The target is an archaeal MoaD/ThiS family protein.

Target sequence: MLVKVRAFAQFREILGKEMDMNIPEGSTVLSLLRSIGASSPAFREQAFAGSGGPNDYILLMINRKRIDPLNDLSILLNEGDELAIFPPVAGG

Starting antibody Fv, each chain numbered sequentially: VH: EVQLVESGGGVVQPGGSLRLSCAASGFTSRGLGSSWIRQAPGKGLEWVSGISSYGGNTYYRDSVKGRFTISRDNSRKTLYLQMNSLRAEDTAVYYCARRAVSYSTGRTEFYWGQGTTVTVSS VL: DIVMTQTPLSLPVTPGEPASISCRSNQDDEYGVNAFYTEWYLQKPGQSPRLLIYKLSKRASGVPDRFSGSGAGTDFTLRISRVEAEDVGVYYCMQSSFDSSTFGQGTKVDIK

Here is the predicted structure of the unmutated complex.
């Protein structure tokens, strides 16, 4: 299935402004983020805690609706979904 | 135990310079970024400058751009604020603050120092 | 730059009663990112500030559950459900963008 990943601020330098990703049916937000982190060590370093999930200071949105980076990662992705990823704001 | 300790404050004449330092100790967490925040006598808090841990991006309030420079030395775990062309309105207590991510929980941790005093007077 | 306007600037309180502090930004942003990065701080007399609320509504470690944050768009509120004597001090909202951070003017909370 196809999903769109949009990056903002300094994550654009690392990932590009947006990309279409073809991912398996039944993929979750977490599995998508791990796939991005596997192909981008710089993103993984900035976005993930040592436990392999994103830290709570990363802002994530599915279809412009905020999700909790600690509690909502099991949400299943659907065809045409948009994941927006924002880094920490000024001063971290 | 995690500590942030500011130093380098003092009394200077207008047009003078000071370099503030903020030494970090006891951290095992990954830093997100650091900031300098000031408070003039009897006044509120004012954000001055920030630096991200990733990419090394620096940020300044408009009134200090071109006069102040934030930097850090990761090997010494020290944050700096170089303050040039100091003015009377820069008189304040300067705090350093740091955000970090707990490796075990992924939650953001927030730390503040005790502050260092800068007085600009003739 | 964001401008944060707090009301009231002075808030006399009676212990045991609720209290609220409002903060308004001069800007709304397209994705609500600045609004989400709204924080609340307390500075007790003679102390460094401490974080109470971050990411709009999350309590910082060690902050009692009588403190709560909320808001949307340009309007944000800190609520204390039952004020205690130890809650006196100056409260600040702060909002961050990708370019800068801005504090409100502060609200001095005192026992009536």
């Amino acid at each position: 299935m196809l999903v769109k990943v949009r990056a903002f601020a300094q994550f654009r330098e690392i990932l590009g402004k947006e990309m279409d990703m073809n991912i398996p049916e039944g993929s979750t937000v977490l599995s998508l983020l791990r796939s991005i982190g596997a192909s981008s060590p710089a993103f993984r370093e900035q976005a993930f805690a040592g436990s392999g999930g994103p830290n709570d200071y990363i802002l994530l949105m599915i279809n412009r609706k905020r999700i909790d980076p600690l509690n909502d990662l099991s949400i299943l992705l659907n065809e045409g979904d948009e994941l927006a990823i924002f880094p920490p704001v000024a001063g971290g | 135990e995690v500590q942030l300790v500011e130093s380098g404050g003092g009394v200077v004449q207008p047009g003078g310079s000071l370099r503030l330092s903020c030494a970090a100790s006891g951290f095992t967490s990954r830093g997100l970024g650091s900031s300098w925040i000031r408070q003039a006598p009897g006044k509120g808090l004012e954000w001055v400058s920030g630096i991200s841990s990733y990419g090394g991006n620096t940020y300044y309030r408009d009134s200090v751009k071109g006069r102040f420079t934030i930097s850090r030395d990761n090997s010494r775990k020290t944050l700096y604020l170089q303050m040039n062309s100091l003015r009377a309105e820069d008189t304040a207590v300067y705090y350093c603050a740091r955000r970090a991510v707990s490796y075990s929980t992924g939650r953001t941790e927030f730390y503040w120092g005790q502050g260092t005093t800068v007085t600009v007077s003739s | 730059d964001i401008v944060m306007t707090q009301t009231p600037l002075s808030l006399p309180v009676t212990p045991g009663e609720p209290a609220s502090i409002s903060c308004r930004s001069n800007q709304d942003d397209e994705y609500g990112v600045n609004a989400f990065y709204t924080e609340w701080y307390l500075q007790k007399p003679g102390q460094s500030p401490r974080l109470l609320i971050y990411k709009l509504s999350k309590r910082a470690s060690g902050v009692p559950d009588r403190f709560s944050g909320s808001g949307a768009g340009t309007d944000f509120t800190l609520r204390i459900s039952r004020v205690e004597a130890e809650d006196v001090g100056v409260y600040y909202c702060m909002q961050s963008s990708f370019d800068s951070s801005t504090f409100g003017q502060g609200t001095k909370v005192d026992i009536k």

All structures and binding outcomes here are computed predictions, and none has been measured.

## Variant 1

Does light-chain F36->D + S101->Q make the antibody bind better?

Result: Yes, predicted binding rises greatly. In CDR-L1, D36 keeps the phenylalanine's packing against target L59 and R66 and adds a salt bridge to R66. In CDR-L3, S101 only grazed target A90, while the longer Q101 hydrogen-bonds to the backbone of target G92. Either could explain the gain, and both are carried forward.

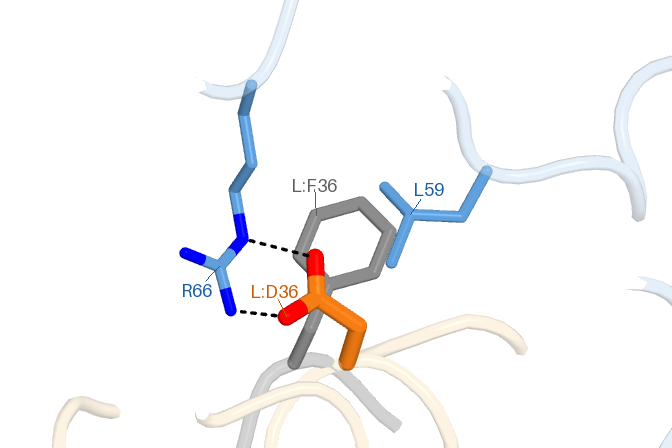
Light-chain F36->D beside target L59 and R66, with the old side chain gray, the new one orange and target residues blue. In every panel, a dashed line is a polar contact in that particular model; the discussion ignores those that don't recur across predictions.

## Variant 2

If the best design so far acquires heavy-chain F110->R + light-chain N34->G, which way does binding move?

Result: Upward, most likely. Like the phenylalanine, R110 in CDR-H3 only brushes the target's tail, and light-chain 34 makes no steady contact either way. The benefit may be indirect, since heavy-chain S35 and light-chain Y37 gain hydrogen bonds to the backbone of target G91 and P87, respectively. Both substitutions stay.

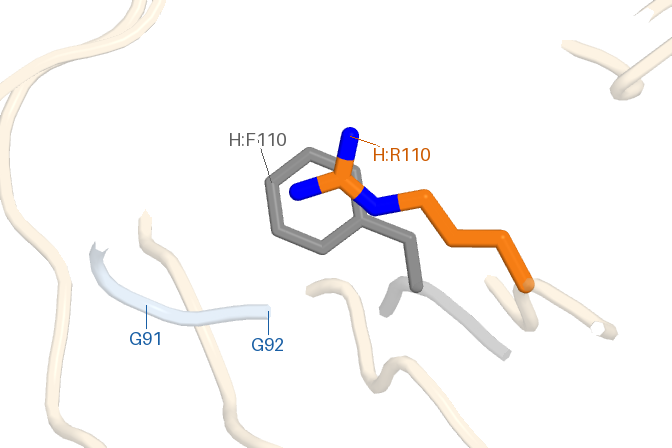
Heavy-chain F110->R near target G91 and G92.

## Variant 3

How should heavy-chain G50->A + light-chain F98->Q rank against the best design so far?

Result: Below it in predicted binding. Light-chain F98 lay against target A9, F86, P87 and V89. In a changed pose, Q98 instead bonds to the A9 backbone and rests against target R12. Heavy-chain 50 stays peripheral, so losing the ring from a hydrophobic patch is the likelier cause. Neither substitution is kept.

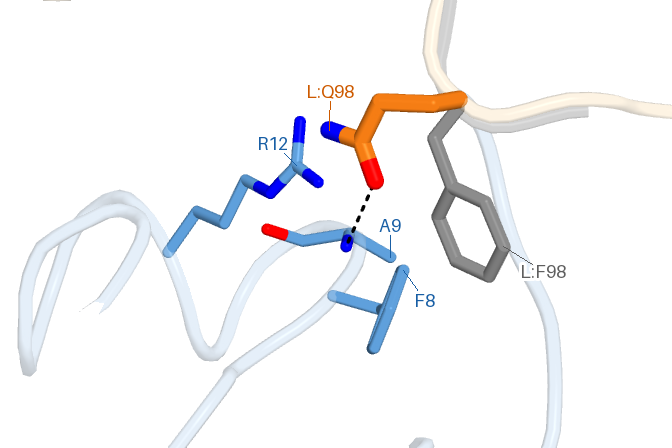
Light-chain F98->Q with target F8, A9 and R12, the old binder overlaid on the new pose.

## Variant 4

What does heavy-chain G55->K do to affinity?

Result: No discernible effect is predicted. Neither glycine nor lysine at this CDR-H2 position holds a contact, so the added charge appears to have no partner. G55 stays.

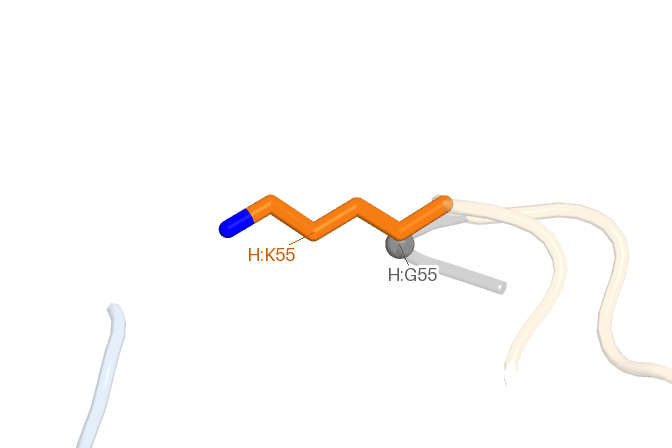
Heavy-chain G55->K, with no target residue close enough to draw.

## Variant 5

Does heavy-chain L32->E + G33->L improve binding?

Result: No, predicted binding is far worse. In CDR-H1, L32 packed against target Y57 and P88, whereas E32 finds no lasting contact. L33 presses on target Q10, G91 and G92, where glycine hardly reached the tail, and the pose changes. Misplaced charge, added bulk or both may be responsible, and both are discarded.

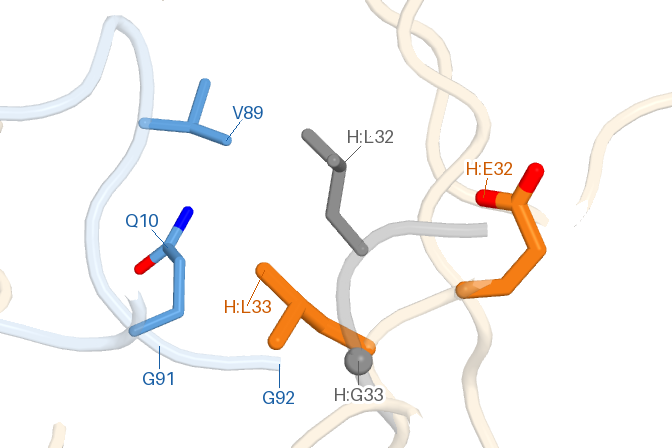
Heavy-chain L32->E + G33->L with target Q10, V89, G91 and G92, the old binder overlaid on the new pose.

## Variant 6

Suppose we make heavy-chain G33->S + R110->I: where does binding go?

Result: Sharply downward, by prediction. S33 skims target G91 and G92 as glycine did, while I110 loses the arginine's light touch there. Heavy-chain S34 and S35 lose their hydrogen bonds to the G91 backbone, suggesting that one or both substitutions unsettle the tail. Neither is retained.

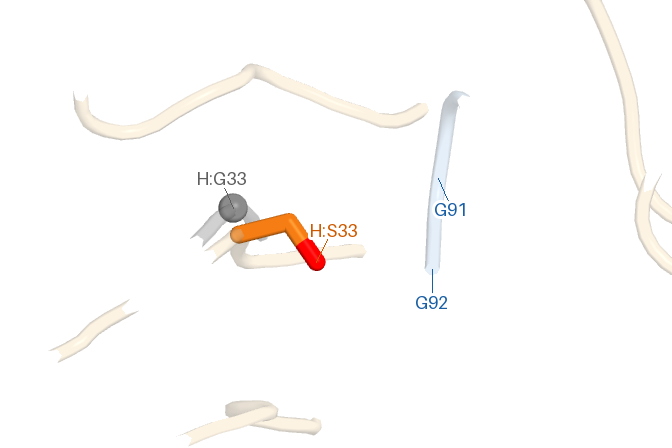
Heavy-chain G33->S near target G91 and G92.

## Variant 7

Where should light-chain S96->G rank?

Result: Above the best design so far in predicted binding. This CDR-L3 serine packed against target V89, which glycine scarcely reaches. However, heavy-chain R110 now hydrogen-bonds to the backbone of target G92, light-chain K55 to that of target Y57, and heavy-chain S53 to target Q46. Removing the side chain may let the target settle more closely. G96 is carried forward.

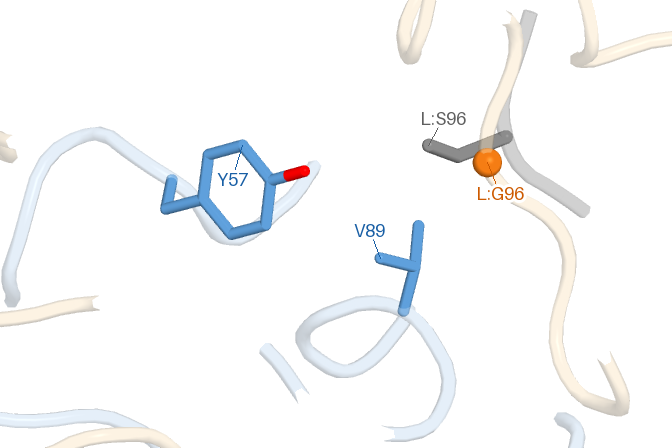
Light-chain S96->G near target Y57 and V89.

## Variant 8

How does heavy-chain S35->N + T105->N affect affinity?

Result: Predicted affinity hardly changes. N35 keeps the serine's bond to the backbone of target G91 and adds one to G92, but heavy-chain R99 and R110 lose theirs to G92, which looks like an even trade. Position 105 stays at the fringe of target L70. Neither is adopted.

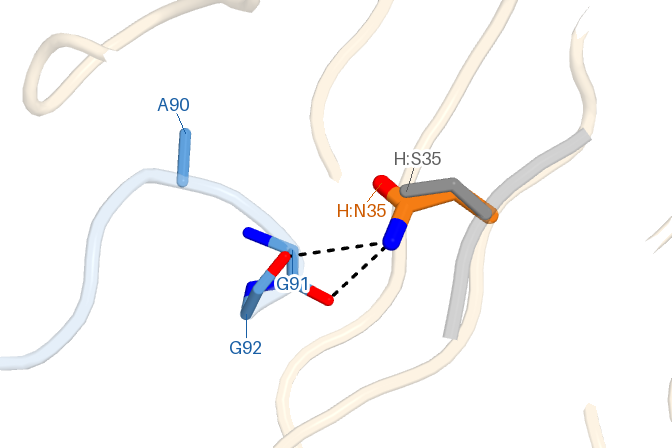
Heavy-chain S35->N with target A90, G91 and G92.

## Variant 9

Does heavy-chain G106->W + light-chain Y54->K strengthen binding?

Result: No, predicted binding stays about the same. Heavy-chain 106 exchanges a backbone hydrogen bond with target D56 for packing on target A49, G50 and S51. In the light-chain framework, K54 replaces the tyrosine's hydrogen bond and packing on D56 with a salt bridge. Gains and losses may cancel, and neither substitution is kept.

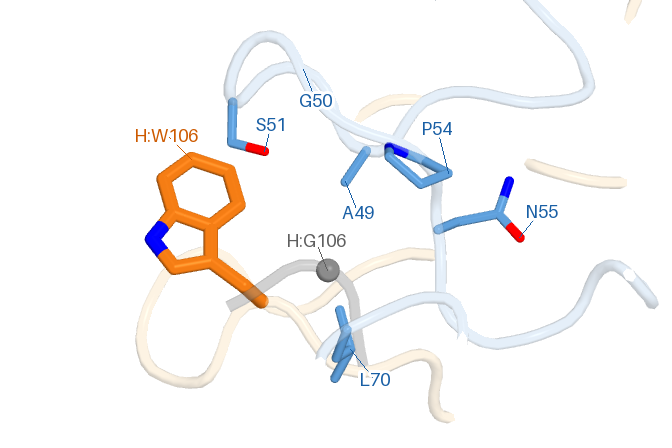
Heavy-chain G106->W with target A49, G50, S51, P54, N55 and L70.

## Variant 10

With heavy-chain R30->H, which way would binding move?

Result: Probably nowhere. This CDR-H1 arginine only skirts target R44, E45 and F48 to G50. Histidine packs against E45, but heavy-chain Y54 loses its packing on target Q46, so little seems gained overall. R30 remains.

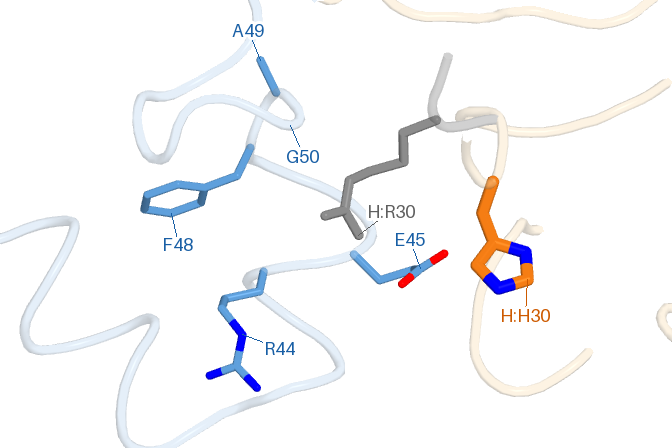
Heavy-chain R30->H near target R44, E45, F48, A49 and G50.

## Variant 11

How should heavy-chain S34->Q + Y103->N rank?

Result: Level with the best design so far in predicted binding. Position 34 holds target G91 backbone to backbone, which glutamine does too. N103 gives up the tyrosine's packing on target G50, apparently a minor contact. Neither is taken up.

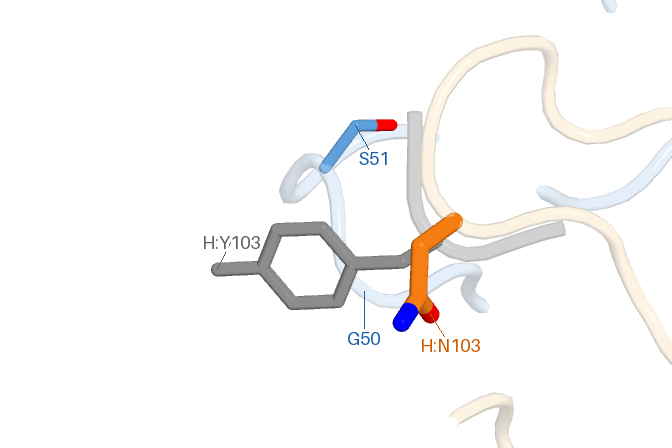
Heavy-chain Y103->N near target G50 and S51.

## Variant 12

What is the effect of heavy-chain L32->Y + light-chain Y37->Q on affinity?

Result: Predicted affinity falls steeply. Heavy-chain Y32 keeps target P88 but trades Y57 for N55. Light-chain Q37 keeps target V89 but loses the tyrosine's packing on L59 and hydrogen bond to the P87 backbone. Tyrosine's combination of ring and hydroxyl plausibly matters at 37, though bulk at 32 could also hurt. Both are dropped.

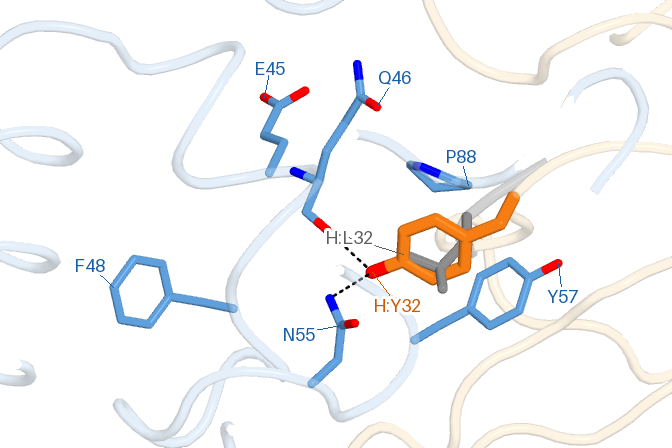
Heavy-chain L32->Y with target E45, Q46, F48, N55, Y57 and P88.

## Variant 13

Does light-chain Y54->K + G96->F give better binding?

Result: No, it is predicted to bind far worse. K54 again forms a salt bridge with target D56, and F96 packs against target Y57 and V89 where glycine left room. Heavy-chain R99 loses its bond to target G92. Since K54 was tolerated in variant 9, albeit with another partner, crowding by F96 is the likelier cause. Neither is kept.

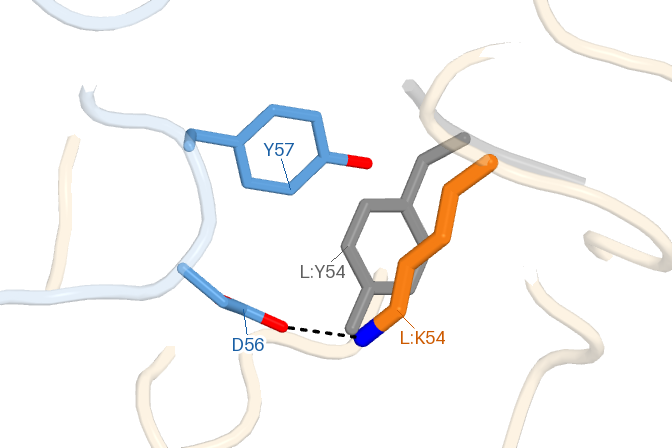
Light-chain Y54->K with target D56 and Y57.

## Variant 14

If we introduce heavy-chain L32->I, where does binding head?

Result: It is expected to stay flat. Isoleucine keeps the leucine's packing on target P88 and loses that on Y57, while heavy-chain R30 gains a salt bridge to target E45. A similarly sized aliphatic residue seems to suffice here. L32 stays.

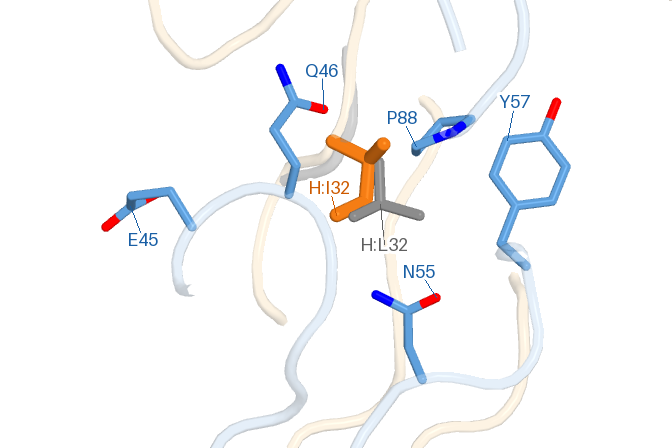
Heavy-chain L32->I with target E45, Q46, N55, Y57 and P88.

## Variant 15

Where does heavy-chain G33->I + Y54->F rank?

Result: Far below the best design so far in predicted binding. Unlike glycine, I33 packs against target Q10 and G92. The pose changes, and heavy-chain 54, in CDR-H2, leaves target A42, E45 and Q46 for E13. Every replacement of G33 accompanies a large loss, which implicates that position, although it is never changed alone. Both are discarded.

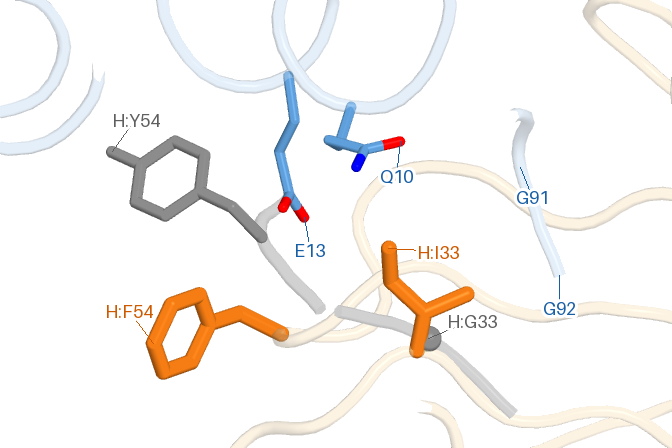
Heavy-chain G33->I + Y54->F with target Q10, E13, G91 and G92, the old binder overlaid on the new pose.

## Variant 16

What does heavy-chain R99->Y do to affinity?

Result: Predicted affinity decreases. This CDR-H3 arginine both packed against and hydrogen-bonded to target Y57 and G92. Tyrosine keeps the packing and adds target V89 but makes neither bond, suggesting that packing cannot replace arginine's hydrogen-bond donors here. R99 is retained.

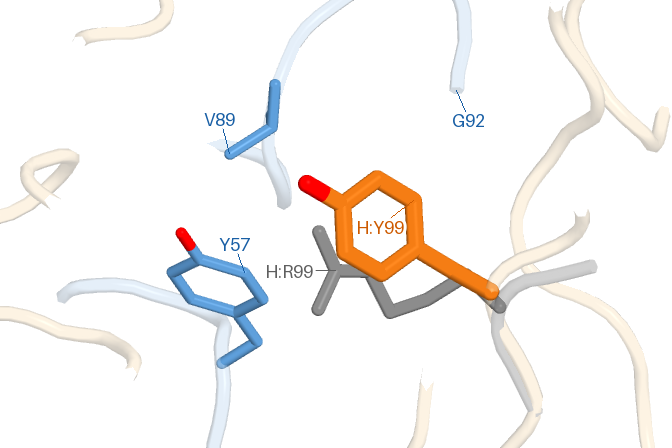
Heavy-chain R99->Y with target Y57, V89 and G92.

## What this target wants

The best design overall is variant 7, predicted to bind far better than the start. It carries heavy-chain F110->R and light-chain N34->G + F36->D + S96->G + S101->Q.

Final sequence: VH: EVQLVESGGGVVQPGGSLRLSCAASGFTSRGLGSSWIRQAPGKGLEWVSGISSYGGNTYYRDSVKGRFTISRDNSRKTLYLQMNSLRAEDTAVYYCARRAVSYSTGRTERYWGQGTTVTVSS VL: DIVMTQTPLSLPVTPGEPASISCRSNQDDEYGVGADYTEWYLQKPGQSPRLLIYKLSKRASGVPDRFSGSGAGTDFTLRISRVEAEDVGVYYCMQGSFDSQTFGQGTKVDIK

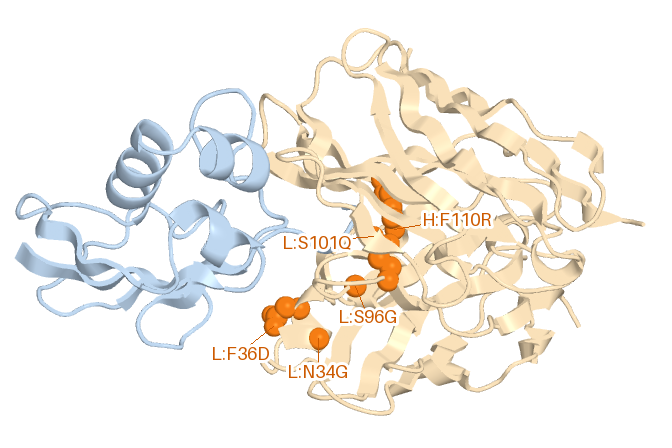
The final complex, with the target pale blue, the binder pale orange and side chains that differ from the start as orange spheres.

The predictions favor a binder that grips the backbone of the target's tail, A90 to G92, using heavy-chain S34, S35, R99 and R110 and light-chain S97 and Q101. They favor room nearby, with glycine at light-chain 96 and probably at heavy-chain 33.

On the target's hydrophobic surface, they favor aromatic rings: light-chain F98 against F86 and P87, and light-chain Y37 against L59 and V89. Target P88 suits leucine or isoleucine at heavy-chain 32. Polar sites suit polar partners, with light-chain D36 facing target R66, heavy-chain R99 bonding to target Y57, and heavy-chain T108 and light-chain Y54, K55 and K58 around target D56.

The predictions argue against bulk beside the tail, glutamine in place of those rings, and giving up R99's hydrogen bonds for packing. The substitutions tried at heavy-chain 30, 55, 103 and 105 offer little. Because many substitutions come in pairs, the firmest lessons are those from single changes: small at light-chain 96, aliphatic at heavy-chain 32 and arginine at heavy-chain 99.